# Variants of a minibinder against a Nocardia oxidoreductase

The target is an LLM class flavin-dependent oxidoreductase from Nocardia.

Target sequence: MTDPRPIGLGWVHPEASAPDWDMAQVRRLASRLGYRLVWAPETSWIPLPDQVRESGAEAVIAPSTAHFDPLTLNAVMMVADVETVLPRLSFARWTTRSPSERNR

Starting binder sequence: MDKLLLEYILKRFEAFQELEKALLEAIKEGKLEEDDEVIFNDPNVTREDYANLLKSEKALEAAVKANEISLEHNKYIKELAKQ

Predicted starting complex, target first:
């Protein structure tokens, strides 16, 4: 059976103090938003934006913006939406969609 | 990377972090639910939309500022892509 849900790429920074908790929260958010969750490896030399492209993810799902450095977040936002758990933020990649079109 | 682009990237990131801080405080004060979604980088989201969701004045101002900075950043990026 093929999962029809769009791919969400889960990301938790490798230095997170509570990684199991963070991963559980990312998984809950991905499920609530309707994503099929795929994890970005915590240790990889493939830049996160390239991992987004390779996986075909529509969004990167993370605990908060503190899990990104500024350059990485900027590059990710050029290619995917970013969704954070707490606080619950949704960062649109490009301003080509109205808010009413986002949750289809 | 050119200096202006870097300035936009850092300015936006700082604004996001200030916003996160304000939202967490609003949640502690019971003025916002943990799962209330706040949308950014969207030109269709207005100050009134933020005001309807965010009852904390600090969170409202941080959200408006962060969204405006993010949209200016996108505009600059689009101009660079034309070069």
């Amino acid at each position: 059976m093929t999962d029809p849900r769009p791919i969400g790429l889960g990301w938790v920074h490798p230095e997170a103090s509570a990684p199991d908790w963070d991963m559980a929260q990312v998984r809950r958010l991905a499920s609530r938003l309707g994503y099929r969750l795929v994890w970005a490896p915590e240790t990889s030399w493939i830049p996160l934006p390239d991992q987004v492209r390779e996986s075909g993810a529509e969004a990167v799902i993370a605990p908060s913006t503190a899990h990104f450095d500024p350059l990485t977040l900027n590059a990710v936002m050029m290619v995917a939406d970013v969704e954070t758990v707490l606080p619950r933020l949704s960062f649109a990649r490009w301003t080509t969609r109205s808010p009413s079109e986002r949750n289809r | 990377m050119d200096k202006l682009l870097l300035e936009y990237i850092l300015k936006r990131f700082e604004a996001f972090q200030e916003l996160e801080k304000a939202l967490l405080e609003a949640i502690k004060e019971g003025k916002l639910e943990e799962d209330d979604e706040v949308i950014f980088n969207d030109p269709n989201v207005t100050r009134e939309d933020y005001a309807n969701l965010l009852k904390s004045e600090k969170a409202l101002e941080a959200a408006v500022k962060a969204n405006e900075i993010s949209l200016e950043h996108n505009k600059y990026i689009k101009e660079l892509a034309k070069q």

All structures and changes in binding described here are computed predictions, not laboratory measurements.

Round 1. D42->S + N44->R, in a loop of the binder, is predicted to have a neutral influence on binding. Both original residues only graze target P99. Afterwards S42 grazes target T95, and R44 stays at the fringe of P99. Losing a negative charge and adding a positive one probably matters little with so little contact. The starting design remains the current lead.

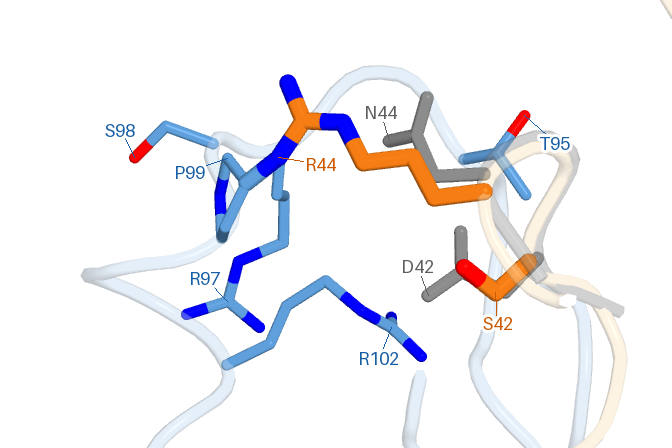
Binder changes D42->S and N44->R near target T95, R97 and P99, with old side chains gray, new ones orange and target residues blue. These views use one predicted model apiece and draw its polar contacts as dashes; the description keeps to bonds found in a majority of the models.

Round 2. Following F13->I + F40->Y, the binder is predicted to bind more weakly, so neither change is kept. In its first helix, F13 lies against target F68, D69, P70 and L73, whereas the smaller isoleucine reaches only P70. On the binder's strand, Y40 keeps the backbone hydrogen bonds to target S90 and A92 and the contact with F91, but loses L89. Either loss of packing could contribute.

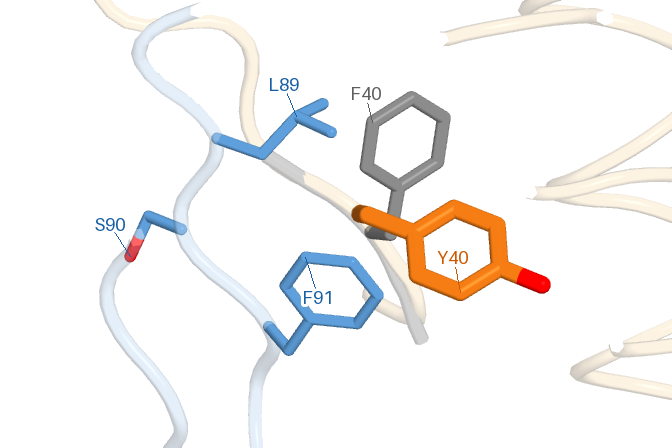
Binder F40->Y beside target L89, S90 and F91.

Round 3. Q17->K + I77->L is a predicted improvement on the current lead. In the binder's first helix, Q17 only brushes target T65, and lysine finds no steady partner. In the third helix, leucine settles against target W94, which isoleucine hardly reaches. A better fit to that aromatic ring is one possible explanation, though the changes are not separated here. Both are carried forward.

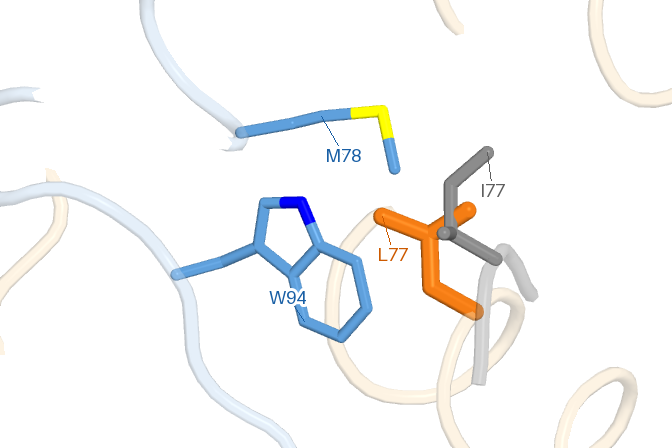
Binder I77->L with target M78 and W94.

Round 4. I9->Y, in the binder's first helix, strongly disfavors predicted binding and is dropped. Isoleucine fits against target P70, L71 and N74. Tyrosine keeps the last two but loses P70, and binder M1 also loses its contact with target L71. The long aromatic side chain may be too bulky to sit here without displacing its neighbors.

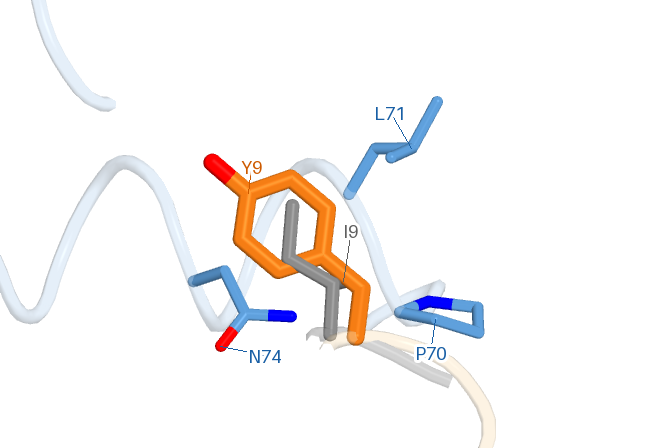
Binder I9->Y with target P70, L71 and N74.

Round 5. Following D36->E, the binder is expected to bind about as strongly as before. This loop position is at the edge of contact with target R88 in both versions. An extra methylene group preserves the charge and creates no new interaction, and the current lead stands.

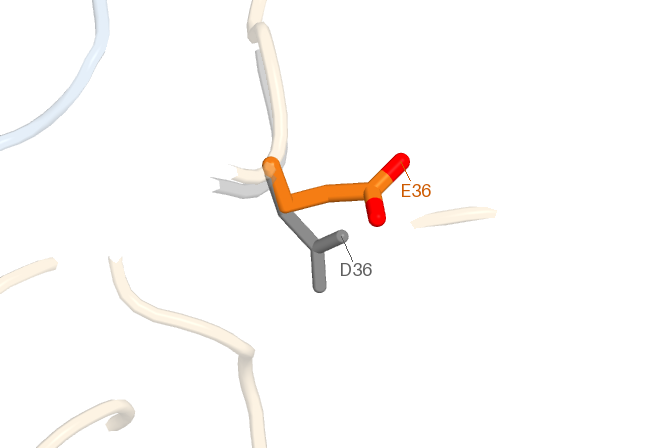
Binder D36->E, with no target residue close enough to be drawn.

Round 6. L10->M + L23->W is a large predicted regression from the current lead and is set aside. Both positions, in the first helix, keep their partners: target P70 for M10, and target P87 and L89 for W23. Nearby, binder L19 gains contact with target L89 while binder E20 loses it, and binder V38 loses a backbone hydrogen bond to target R88. Bulky tryptophan may disturb the strand pairing, though methionine could share the blame.

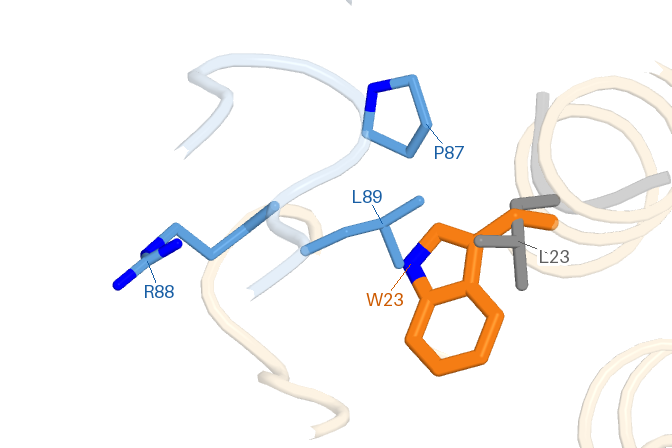
Binder L23->W beside target P87, R88 and L89.

Round 7. F16->G, in the binder's first helix, strongly disfavors binding in the prediction and is rejected. Phenylalanine covers a hydrophobic patch formed by target L73, M77 and F91, and the glycine variant cannot be placed reliably on the target. Glycine removes the whole side chain and also tends to destabilize helices, so both packing and fold may suffer.

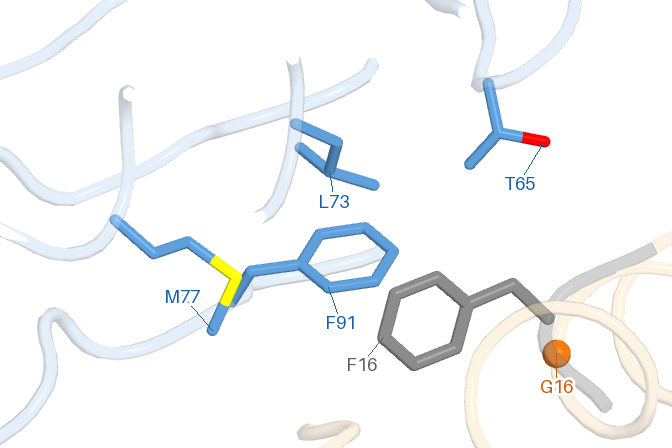
Binder F16->G with target T65, L73, M77 and F91.

Round 8. Following F13->I + N41->W, predicted binding is weaker, and the current lead is retained. I13 touches target P70 and L73 but loses F68 and D69. In the binder's loop, N41 contacts target M77 and hydrogen-bonds to the backbone of A92, whereas W41 makes only a backbone bond to target S90. Binder I9, R12 and F16 each lose a contact too. F13->I is shared with round 2, which casts suspicion on it without isolating it.

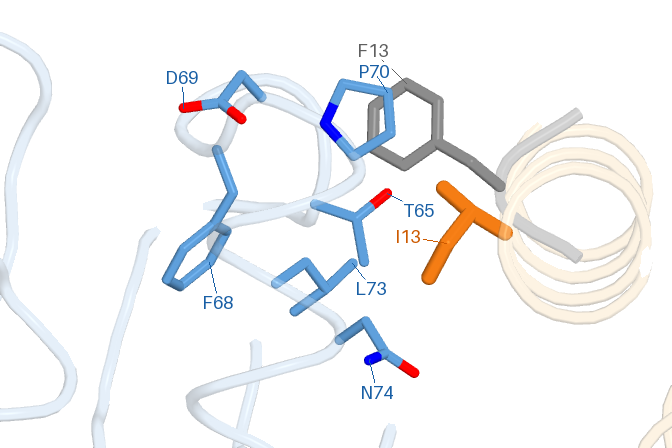
Binder F13->I among target F68, D69, P70 and L73.

Round 9. M1->E + E37->W is computed to fall far behind the current lead, and the pair is discarded. At the binder's tip, glutamate gives up methionine's hydrophobic contact with target L71. In the loop before the strand, W37 still lies against target R88 and S90 and adds a hydrogen bond to S90, but the salt bridge from E37 to R88 is gone. Either loss may outweigh any relief from removing a negative charge near target E83.

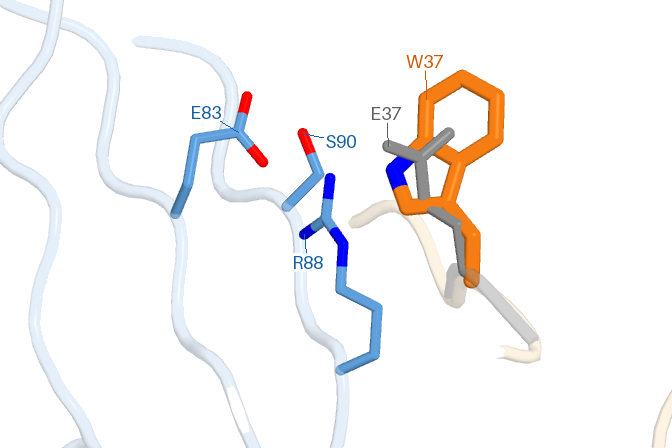
Binder E37->W with target E83, R88 and S90.

Round 10. I9->S + L24->I, in the binder's first helix, has a neutral influence on predicted binding and is not adopted. I24 keeps leucine's contacts with target L86 and P87. S9 only skims target P70, L71 and N74, but binder L6 now reaches L71, perhaps compensating, while other contacts come and go. Compared with round 4, this suggests that position 9 tolerates shrinking better than added bulk.

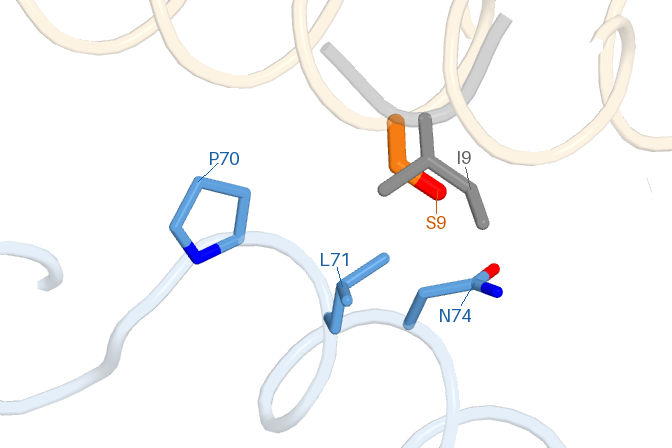
Binder I9->S beside target P70, L71 and N74.

Round 11. Following R12->T, the binder is predicted to bind far more strongly, and this variant becomes the current lead. In the first helix, arginine hydrogen-bonds to target N74 and leans on M77, while threonine merely brushes target W94. The gains appear elsewhere: binder N41 bonds to the backbone of target R93, binder S70 meets target W94, and binder N74 bonds to the backbone of target T95. Removing the long, charged side chain plausibly lets this target loop settle against the binder. A residue can make a hydrogen bond and still be a net cost.

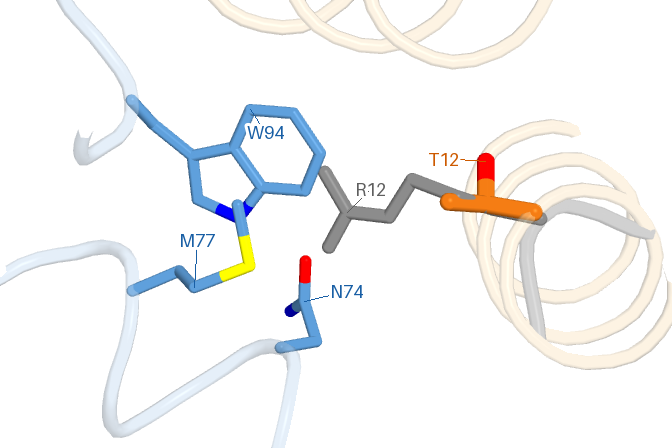
Binder R12->T with target N74, M77 and W94.

Round 12. I39->L + H73->Q marks a large regression in predicted binding and is not kept. On the binder's strand, L39 contacts target S90 more fully than isoleucine does. In the third helix, Q73 preserves histidine's hydrogen bond to target N74 and its contact with W94. These local contacts do not explain the result. Farther away, binder F13 loses target F68 and D69, and binder N74 loses target W94, hinting at a shift that either change might cause.

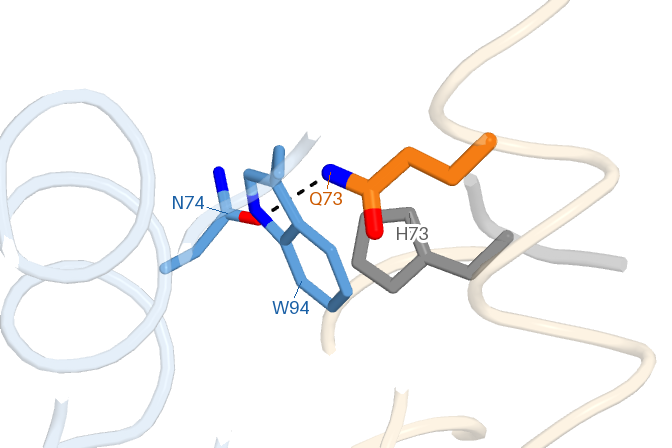
Binder H73->Q beside target N74 and W94.

Round 13. D36->L + I39->V, in the binder's loop and adjoining strand, is neutral for modelled binding. Before and after, position 36 only grazes target R88 and position 39 only grazes target S90. Neither side chain seems to contribute much, and the current lead stays as it is.

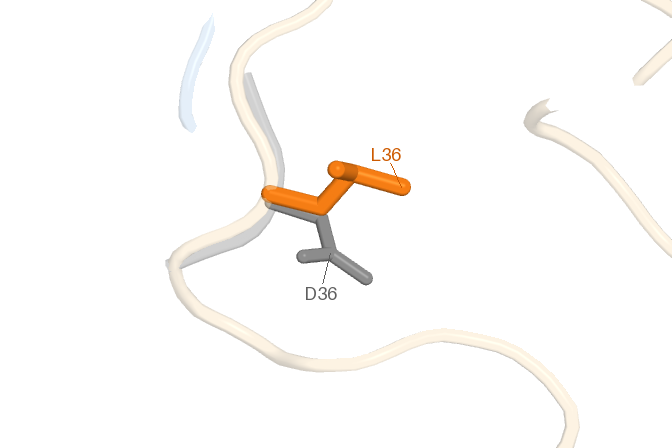
Binder D36->L, with no target residue near enough to appear.

Round 14. Following E20->D, predicted binding is about as strong as before, so the current lead keeps glutamate. From the first helix, E20 hydrogen-bonds to both the side chain and backbone of target T65 and rests against P87 and L89. The shorter aspartate retains one bond to T65 and the P87 contact. A carboxylate that still reaches T65 appears to be enough.

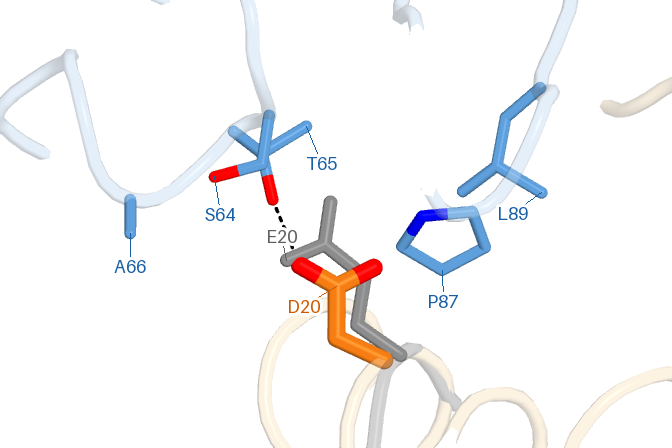
Binder E20->D with target T65, P87 and L89.

Round 15. F13->M is a predicted step back from the current lead and is dropped. Methionine keeps target P70 and L73 and adds N74, but gives up F68 and D69, as isoleucine does in rounds 2 and 8. This time the change stands alone, supporting the inference that a broad, flat ring covers this surface better than an aliphatic chain.

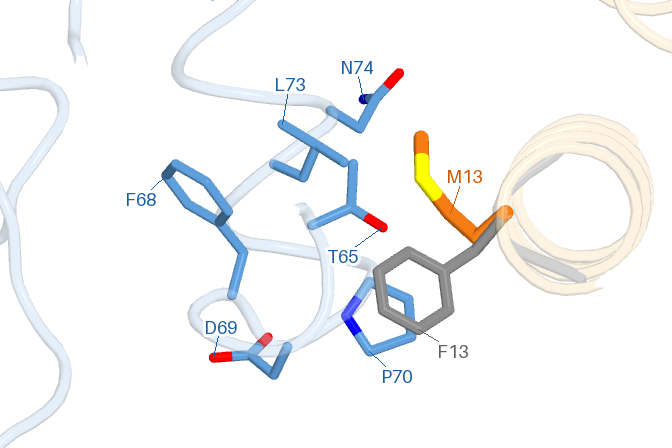
Binder F13->M among target F68, D69, P70, L73 and N74.

Round 16. E20->M, in the binder's first helix, is predicted to disfavor binding strongly and is rejected. No dependable bound arrangement emerges, so there are no new contacts to read. Methionine is close to glutamate in length but cannot reproduce its hydrogen bonds to target T65. Together with round 14, this suggests that polarity matters more here than reach.

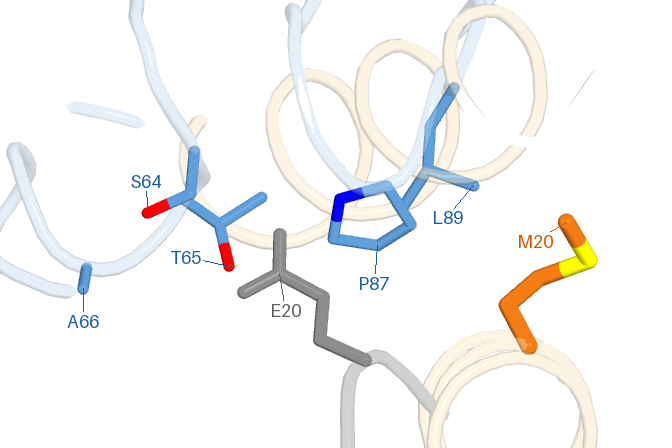
Binder E20->M laid onto the earlier design's pose, near target T65, P87 and L89.

Round 17. Following L77->I, the binder is expected to bind about as well as before, and leucine stays in the current lead. Both isomers now sit against target M78 and W94 from the third helix. This reverses half of round 3 without a clear cost. It does not prove that Q17->K caused that gain, because R12->T has since altered the contacts around target W94.

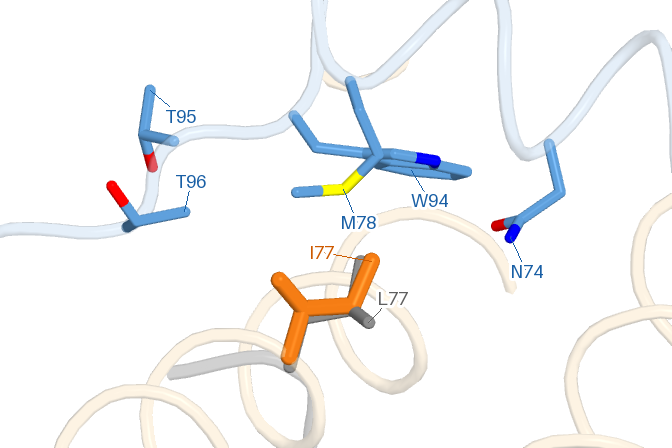
Binder L77->I with target M78, W94 and T95.

Round 18. F16->V + E34->R is a large computed regression, and neither change is carried forward. In the current lead, binder F16 lies against target L73 and F91, and binder loop residue E34 against target L86. The variant has no reliable placement. Valine is small and poorly suited to helices, which fits the result with glycine in round 7, but the charge reversal at position 34 may also contribute.

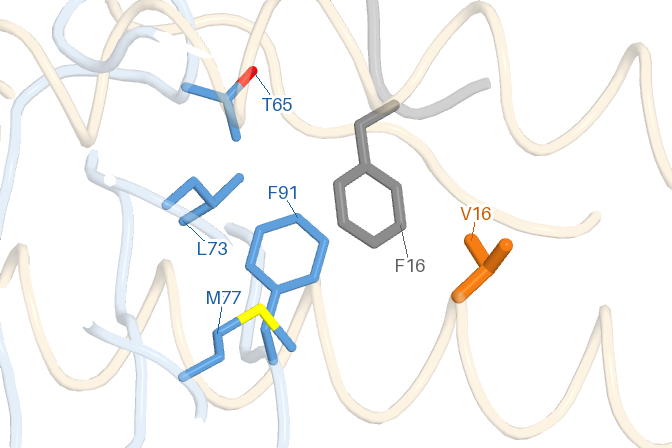
Binder F16->V laid onto the earlier design's pose, with target L73, M77 and F91.

Round 19. E20->L, in the binder's first helix, strongly disfavors predicted binding and is discarded. As with methionine, the complex cannot be modelled with confidence. Leucine suits a helix and might seem a match for target P87 and L89, but its side chain offers no hydrogen bond to target T65. That missing polar contact is the likely common cause.

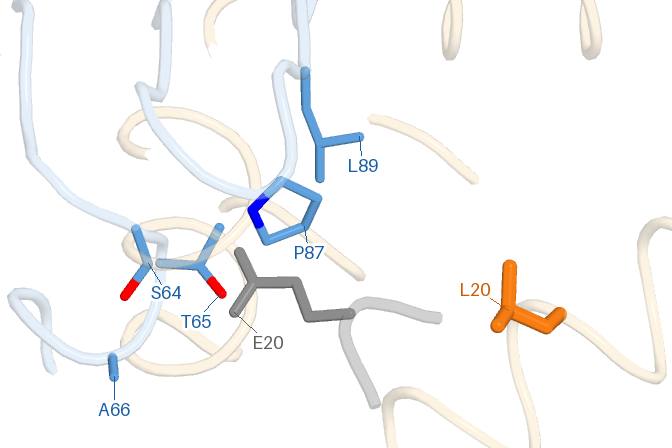
Binder E20->L laid onto the earlier design's pose, beside target T65, P87 and L89.

The best design overall comes from round 11. It carries R12->T + Q17->K + I77->L, has a confidently modelled interface, and is predicted to bind far better than the start.

Final binder sequence: MDKLLLEYILKTFEAFKELEKALLEAIKEGKLEEDDEVIFNDPNVTREDYANLLKSEKALEAAVKANEISLEHNKYLKELAKQ

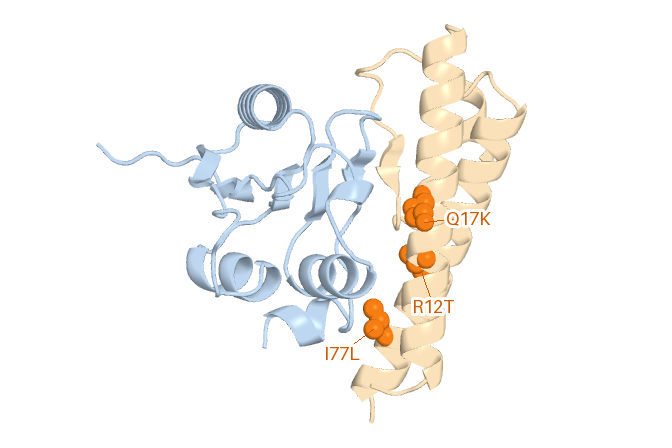
The whole final complex, with the target pale blue, the binder pale orange and side chains that differ from the start as orange spheres.

For this target, the predictions favor a first helix with a hydrophobic face and one polar anchor. Binder F13 covers target F68, D69, P70 and L73, binder F16 covers target L73 and F91, and both positions fare best with their aromatic rings. Position 20 favors glutamate or aspartate that can hydrogen-bond to target T65. At position 12, short threonine is much preferred to arginine, apparently making room for the target loop around W94 to meet binder N41 and the third helix. There, position 77 accepts leucine or isoleucine. Binder V38 and F40 add backbone pairing with target R88, S90 and A92.

The predictions argue against hydrophobic replacements at binder position 20, smaller side chains at 13 or 16, and tyrosine at 9. They also support keeping binder M1, L10, L23, E37 and H73, although that evidence comes only from paired changes. Peripheral binder positions 36, 42 and 44 tolerate the substitutions tried but offer no predicted gain.